Target, a DUF4219 domain-containing protein from Acer (possibly one domain of it): MSGNGGNGGGHEGASSTRPPLLTGLNYSQWKGKMESYICQIHDRAWMAVEDGYDLPMMTPASGGEDVLKPKAQWNAQEFEASKWNRKAMHAIMCAMDENQYKLIQNTQIAKVAWDILQVAHEGTEVVKESKLQVLLNSI

Starting nanobody: EVQLVESGGGLVQAGGSLRLSCAASGSISSAQQVGWYRQAPGKQRVVVASINIDGDIVYSNSVKGRFTISRDNAKNTVYLQMNSLKPEDTAVYYCWLVSSLQRQYWGQGTQVTVSS

Folding the sequences together gives this model.
């Protein structure tokens, strides 16, 4: 049984609704619908958006920098957290046009994606790093 | 593990300018995101500005036109030029980076106080 918006009386099974489509003009409406859509998948998927997610890491036995923990070594809690972040991230990525997708296409962390989209659409402008400024900064 | 060290904060009069710097102990050219958050007293930490690996930049509406984020990949340094400062810009400013391994790193923060 699944529901959205804090339903106290819903008893339906899983619902298959298309996510809303983010364009440059509808962020306020999209945000509310997207939160509902992700909560419908599972409350823990929405928690991954709100609270964040960290990929499992390990320190090699030889020491040195942390590296990604191989999935073969993940415990059940690590798999569970990864699943909900992945479902949230997938929902977000499927809910936008190409111009919005490019802002977040390189992140796998749902909270990072959400925060970037919020500031981009509350700020009203996306600008490109100046090629001249990059050149001047990279002597 | 990437370490981030901010500098350039301080006390400034309204209308003034500050330039924040963030030195990273590792390469920032491969980072998925680099940028700045801030946290005003009693409020949640929020994004101020960010650059993704493709060079796309976003700014919070409250700082658009006044702040400029930039980076120097050769020096592994991220900057925030803050002009026309207002008392509401008073906050702790945090450098922030998401690595190619999708791990987030934060600096310790630098205080910016804008007096009226």
């Amino acid at each position: 049984m699944s529901g959205n918006g804090g339903n106290g009386g819903g008893h339906e099974g899983a619902s298959s609704t298309r996510p809303p489509l983010l364009t440059g003009l509808n962020y306020s409406q999209w945000k509310g619908k997207m939160e509902s859509y992700i909560c419908q998948i599972h409350d823990r998927a929405w928690m991954a958006v709100e609270d964040g997610y960290d990929l499992p890491m390990m320190t090699p036995a030889s020491g040195g920098e942390d590296v990604l923990k191989p999935k073969a070594q993940w415990n059940a809690q690590e798999f569970e957290a990864s699943k909900w972040n992945r479902k949230a991230m997938h929902a977000i990525m499927c809910a936008m046009d190409e111009n919005q997708y490019k802002l977040i296409q390189n992140t796998q962390i749902a909270k990072v994606a959400w925060d970037i989209l919020q500031v981009a659409h509350e700020g009203t402008e996306v600008v490109k790093e100046s090629k001249l400024q990059v050149l001047l900064n990279s002597i | 593990e990437v370490q981030l060290v901010e500098s350039g904060g301080g006390l400034v009069q309204a209308g003034g300018s500050l330039r924040l710097s963030c030195a990273a102990s590792g390469s920032i050219s491969s980072a998925q995101q680099v940028g700045w958050y801030r946290q005003a007293p009693g409020k949640q930490r929020v994004v101020v500005a960010s650059i993704n690996i493709d060079g796309d930049i976003v700014y919070s509406n409250s700082v658009k036109g006044r702040f400029t984020i930039s980076r120097d990949n050769a020096k592994n340094t991220v900057y925030l030029q803050m002009n026309s400062l207002k008392p509401e810009d008073t906050a702790v400013y945090y450098c922030w980076l998401v690595s190619s391994l999708q791990r987030q790193y934060w600096g310790q923060g630098t205080q910016v106080t804008v007096s009226s």

The site combines helical target residues, including K102, L103, V112, D115, I116, V119 and A120, with loop residues such as M57, L68 and Q105 to I109. The nanobody meets it with all three CDRs and part of its framework. Numbering is sequential along each chain, without an antibody scheme, and every mutation is in the binder. All structures and binding outcomes here are computed predictions, not measurements.

## Trial 1

Problem: What does V58I do in CDR2?

Solution: Predicted binding is reduced. Binder V58 rests against target I116, V119 and A120, while the variant cannot be placed reliably. The extra methyl group may crowd a snug fit.

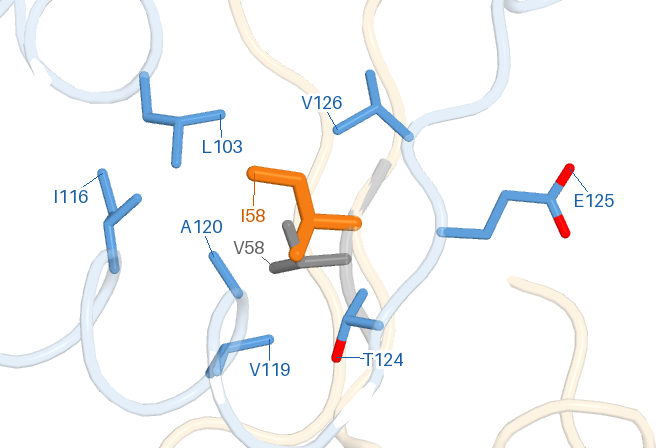
V58I near target I116, V119 and A120, with the old side chain gray, the new one orange and target residues blue. Dashes in these pictures mark polar contacts in a single prediction; the text counts only contacts that most of the models share.

## Trial 2

Problem: How does Y59E+V98G, spanning CDR2 and CDR3, fare?

Solution: Predicted binding is sharply reduced. Binder Y59 only grazes target V119 and V127, and binder V98 has no consistent contact. The variant's position is uncertain, and neither the added charge nor the flexible glycine can be singled out.

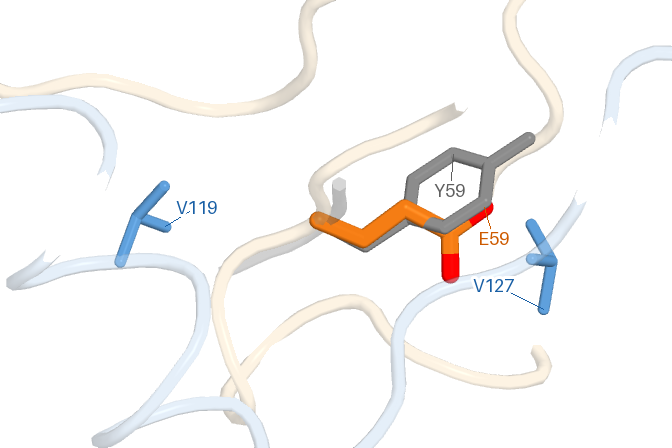
Y59E near target V119 and V127, overlaid on the earlier pose.

## Trial 3

Problem: What about Y59K alone?

Solution: Predicted binding is essentially unchanged. Lysine brushes target V119 much as tyrosine does, suggesting that the ring contributes little. Binder S70 and Y79 pick up target N137, while binder N61 loses target E122. The starting sequence remains the working design.

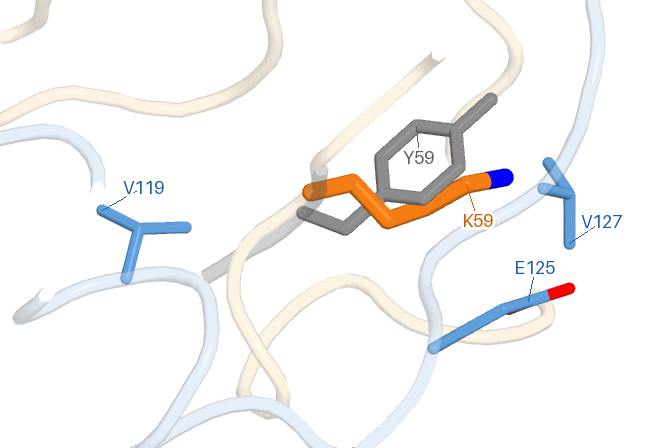
Y59K near target V119, E125 and V127.

## Trial 4

Problem: What follows from D54N+Y59L, both in CDR2?

Solution: Predicted binding stays about level. Binder D54 hydrogen-bonds to target Q105 and, through backbone, K128; asparagine only skims them. Leucine lightly touches target V119. Those bonds may be dispensable, or the mutations may offset each other. Neither is kept.

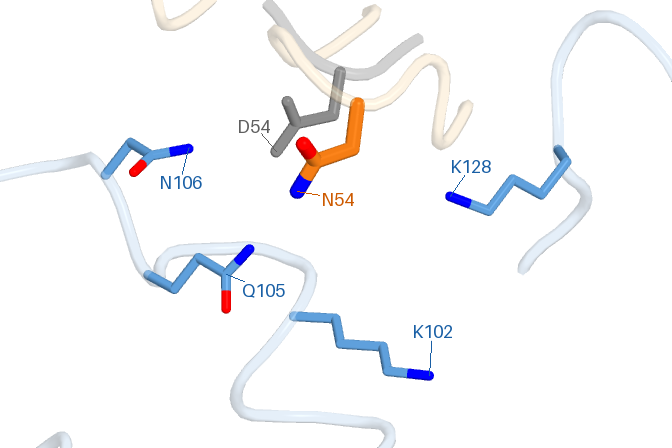
D54N near target K102, Q105, N106 and K128.

## Trial 5

Problem: What happens with Q32K in CDR1?

Solution: Predicted binding is improved, and Q32K enters the working design. Both side chains lie against target N106, so that contact does not explain the gain. Elsewhere, binder V58 reaches target L103, and binder N61 loses target E122.

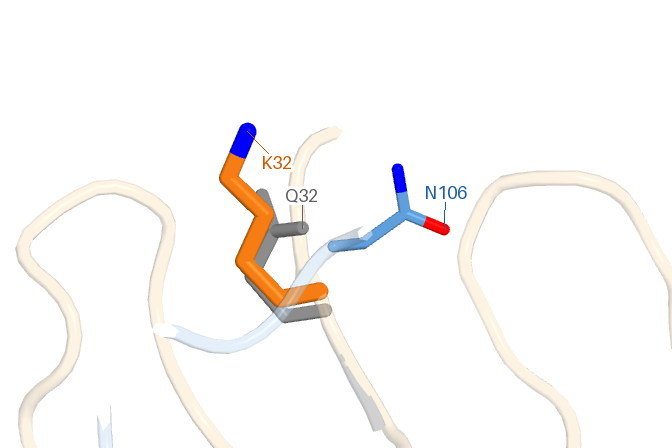
Q32K beside target N106.

## Trial 6

Problem: How does G55P affect CDR2?

Solution: It reduces predicted binding and leaves the pose unsettled. Binder G55 has no consistent target contact in the working design, but proline may forbid a loop shape that glycine allows.

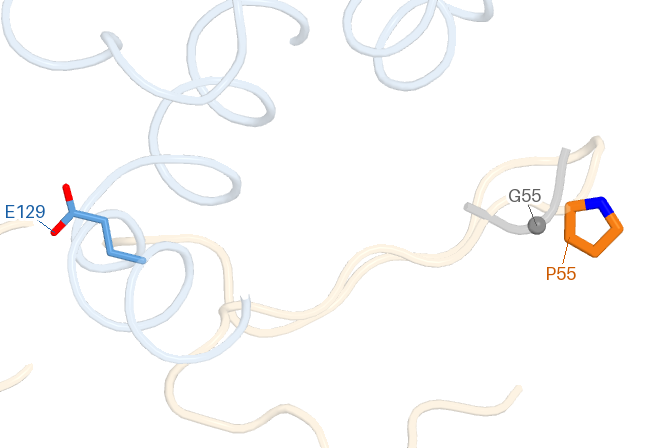
G55P near target E129.

## Trial 7

Problem: What does V98I do in CDR3?

Solution: Predicted binding is reduced. Binder V98 now sits against target V112, whereas the isoleucine variant finds no dependable placement. Space for a larger side chain may be limited.

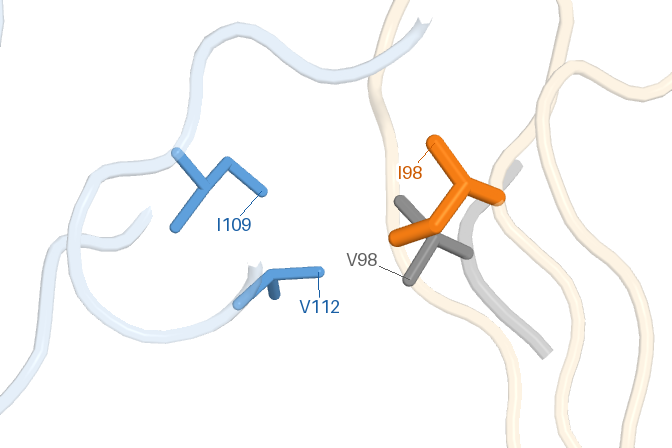
V98I near target I109 and V112.

## Trial 8

Problem: What is the effect of D56S in CDR2?

Solution: Predicted binding is greatly reduced, with no trustworthy pose. Binder D56 forms salt bridges with target K102 and K128 in the starting design, but only grazes K102 and L103 in the working design. Serine may be too small to engage this surface.

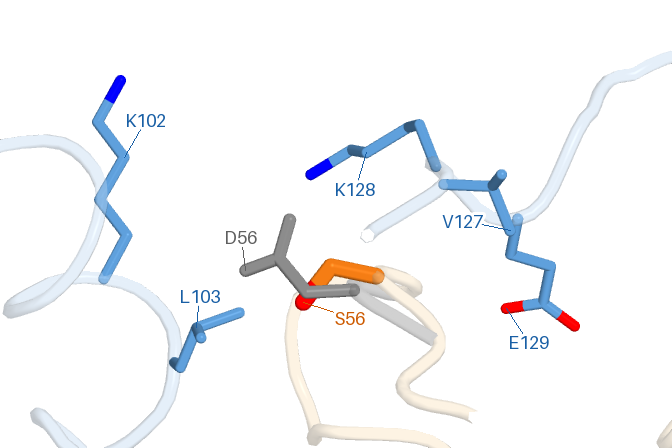
D56S near target K102, L103 and K128, overlaid on the earlier pose.

## Trial 9

Problem: How does V58I fare with Q32K present?

Solution: Predicted binding is again reduced. Valine's contacts with target L103, V119 and A120 give way to an uncertain pose. The repeat supports a tight size limit here.

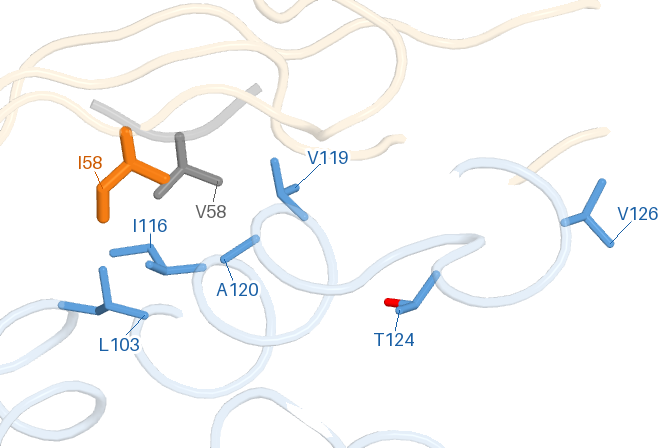
V58I near target L103, V119 and A120.

## Trial 10

Problem: What is the effect of D56I?

Solution: Predicted binding is improved, and the mutation is carried forward. Isoleucine settles against target K102, which aspartate only brushes, although binder V58 loses target L103. Lysine's long hydrocarbon stem can accept a nonpolar partner, which may explain why isoleucine helps where small, polar serine hurts.

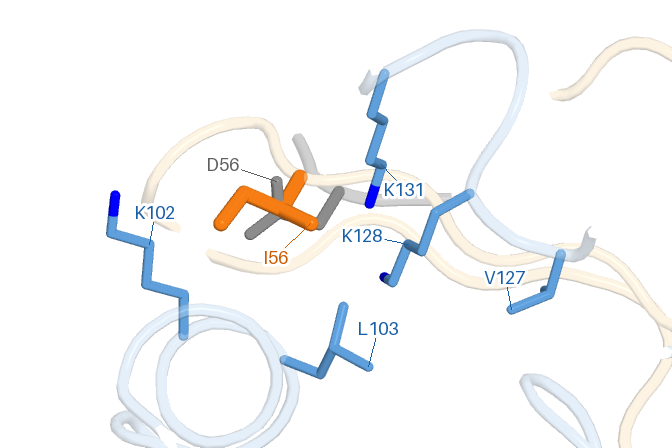
D56I near target K102, L103 and V127.

## Trial 11

Problem: What does R103Q do in CDR3?

Solution: It reduces predicted binding. Arginine and glutamine both lean on target M57, so the contacts leave the loss unexplained. Arginine's length, or its charge near target D66, may matter.

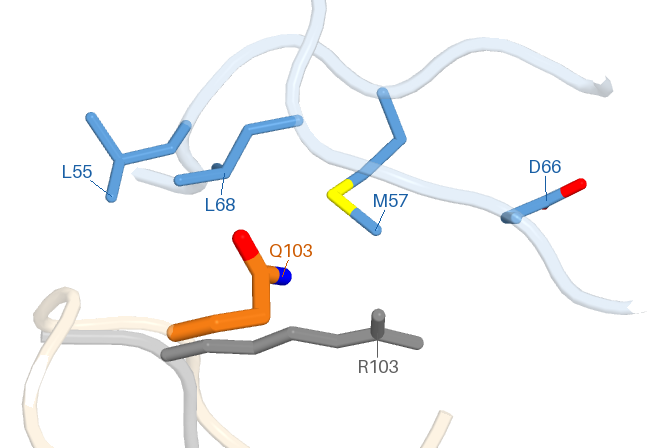
R103Q near target M57, D66 and L68.

## Trial 12

Problem: What happens with Q33W in CDR1?

Solution: Predicted binding is strongly reduced. Tryptophan presses against target L103 and I116, which glutamine merely skims. However, binder D54 loses its hydrogen bond to target Q105, and binder I56 leaves target K102, suggesting that the bulky ring displaces CDR2. Binder Q102 gains a hydrogen bond to target T107 and binder R103 a salt bridge to target D66, but binder E1 also approaches that like-charged aspartate.

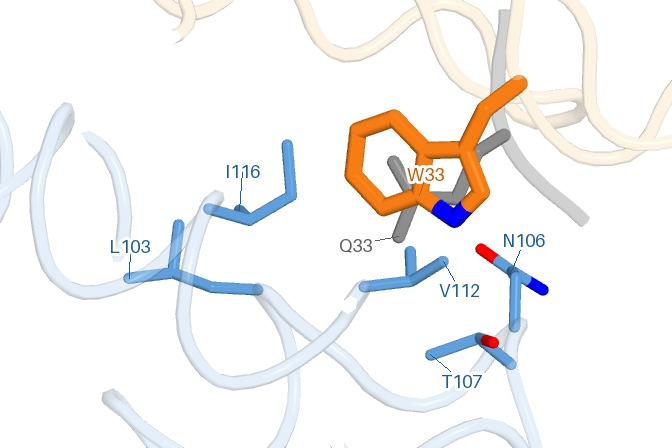
Q33W near target L103, N106 and I116.

## Trial 13

Problem: How does the combination Q33W+R103Q fare?

Solution: Predicted binding is again far below that of the working design. The nanobody shifts: tryptophan contacts target I116, while the new glutamine trades target M57 for glancing contact with L55 and L68. The same CDR2 contacts disappear, along with that between binder V47 and target D115. Neither mutation appears to rescue the other.

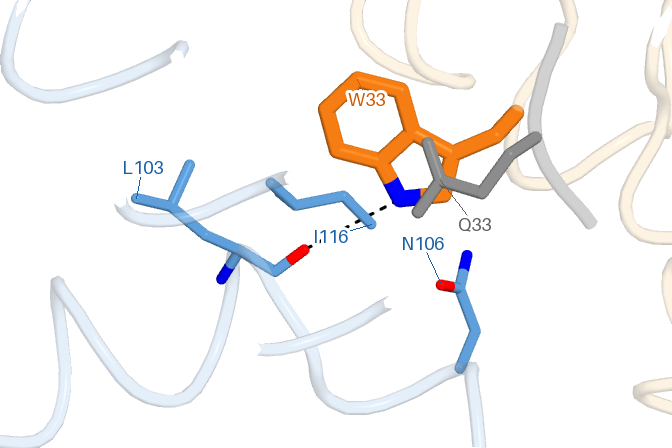
Q33W near target L103, N106 and I116.

## Trial 14

Problem: What does Y59K do alongside Q32K+D56I?

Solution: Predicted binding is about unchanged, and the mutation is not kept. Either side chain just brushes target V119. Binder N61 gains a hydrogen bond to target T124, with no evident benefit.

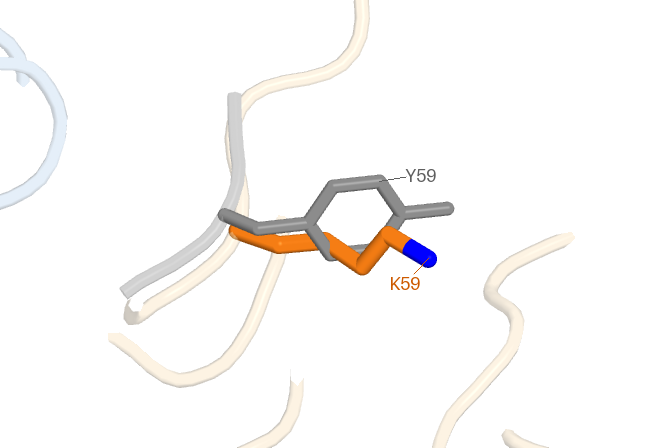
Y59K, with no target residue close enough to be drawn.

## Trial 15

Problem: What follows from S50A+Y59M, both in CDR2?

Solution: Predicted binding is improved, and both are kept. Before and after, binder position 50 only grazes target I116 and position 59 only grazes target V119. Binder V58, however, regains its contact with I116. The pair may seat CDR2 better against the helix, but neither mutation can take sole credit.

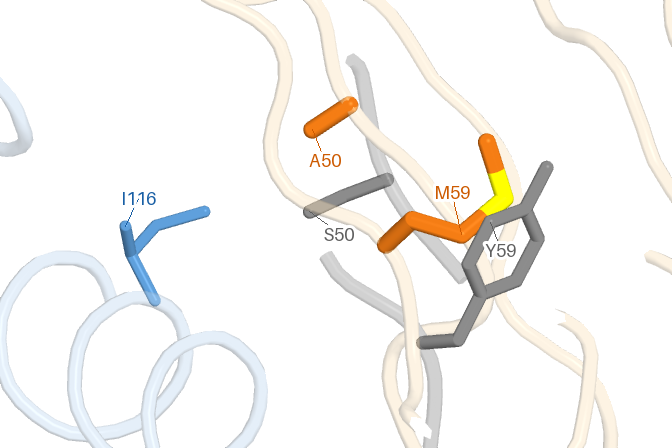
S50A+Y59M, with target I116 drawn.

## What the target wants

The best design carries Q32K+S50A+D56I+Y59M: EVQLVESGGGLVQAGGSLRLSCAASGSISSAKQVGWYRQAPGKQRVVVAAINIDGIIVMSNSVKGRFTISRDNAKNTVYLQMNSLKPEDTAVYYCWLVSSLQRQYWGQGTQVTVSS

Its predicted binding is greatly improved over the start, and its modelled interface is moderately confident.

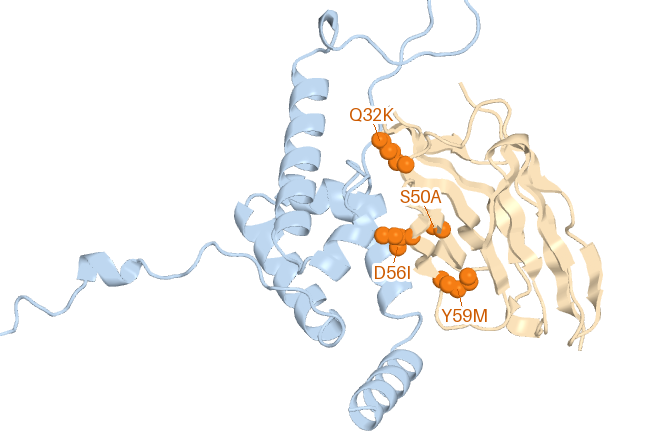
The final complex, with the target pale blue, the binder pale orange and changed side chains as orange spheres.

The predictions favor closely fitted nonpolar contacts on the target's helices: binder V58 against I116, V119 and A120, binder V98 against V112, and binder I56 against K102. Around these, they favor lysine at binder position 32 beside target N106, arginine at binder position 103 beside target M57, and A50 paired with M59. Binder position 59 is peripheral and tolerates several side chains.

Binder Y37 hydrogen-bonds to target D115, binder N52 to the backbone of target K102, and binder Q102 to the backbone of target N106 and Q108. Binder V47 and W96 add nonpolar contacts with target V119 and V112, respectively. None of these binder positions is varied, so their importance is untested.

In the binder, the predictions disfavor enlarging V58 or V98 to isoleucine, tryptophan at 33, proline at 55, serine at 56, glutamine at 103 and the pair Y59E+V98G.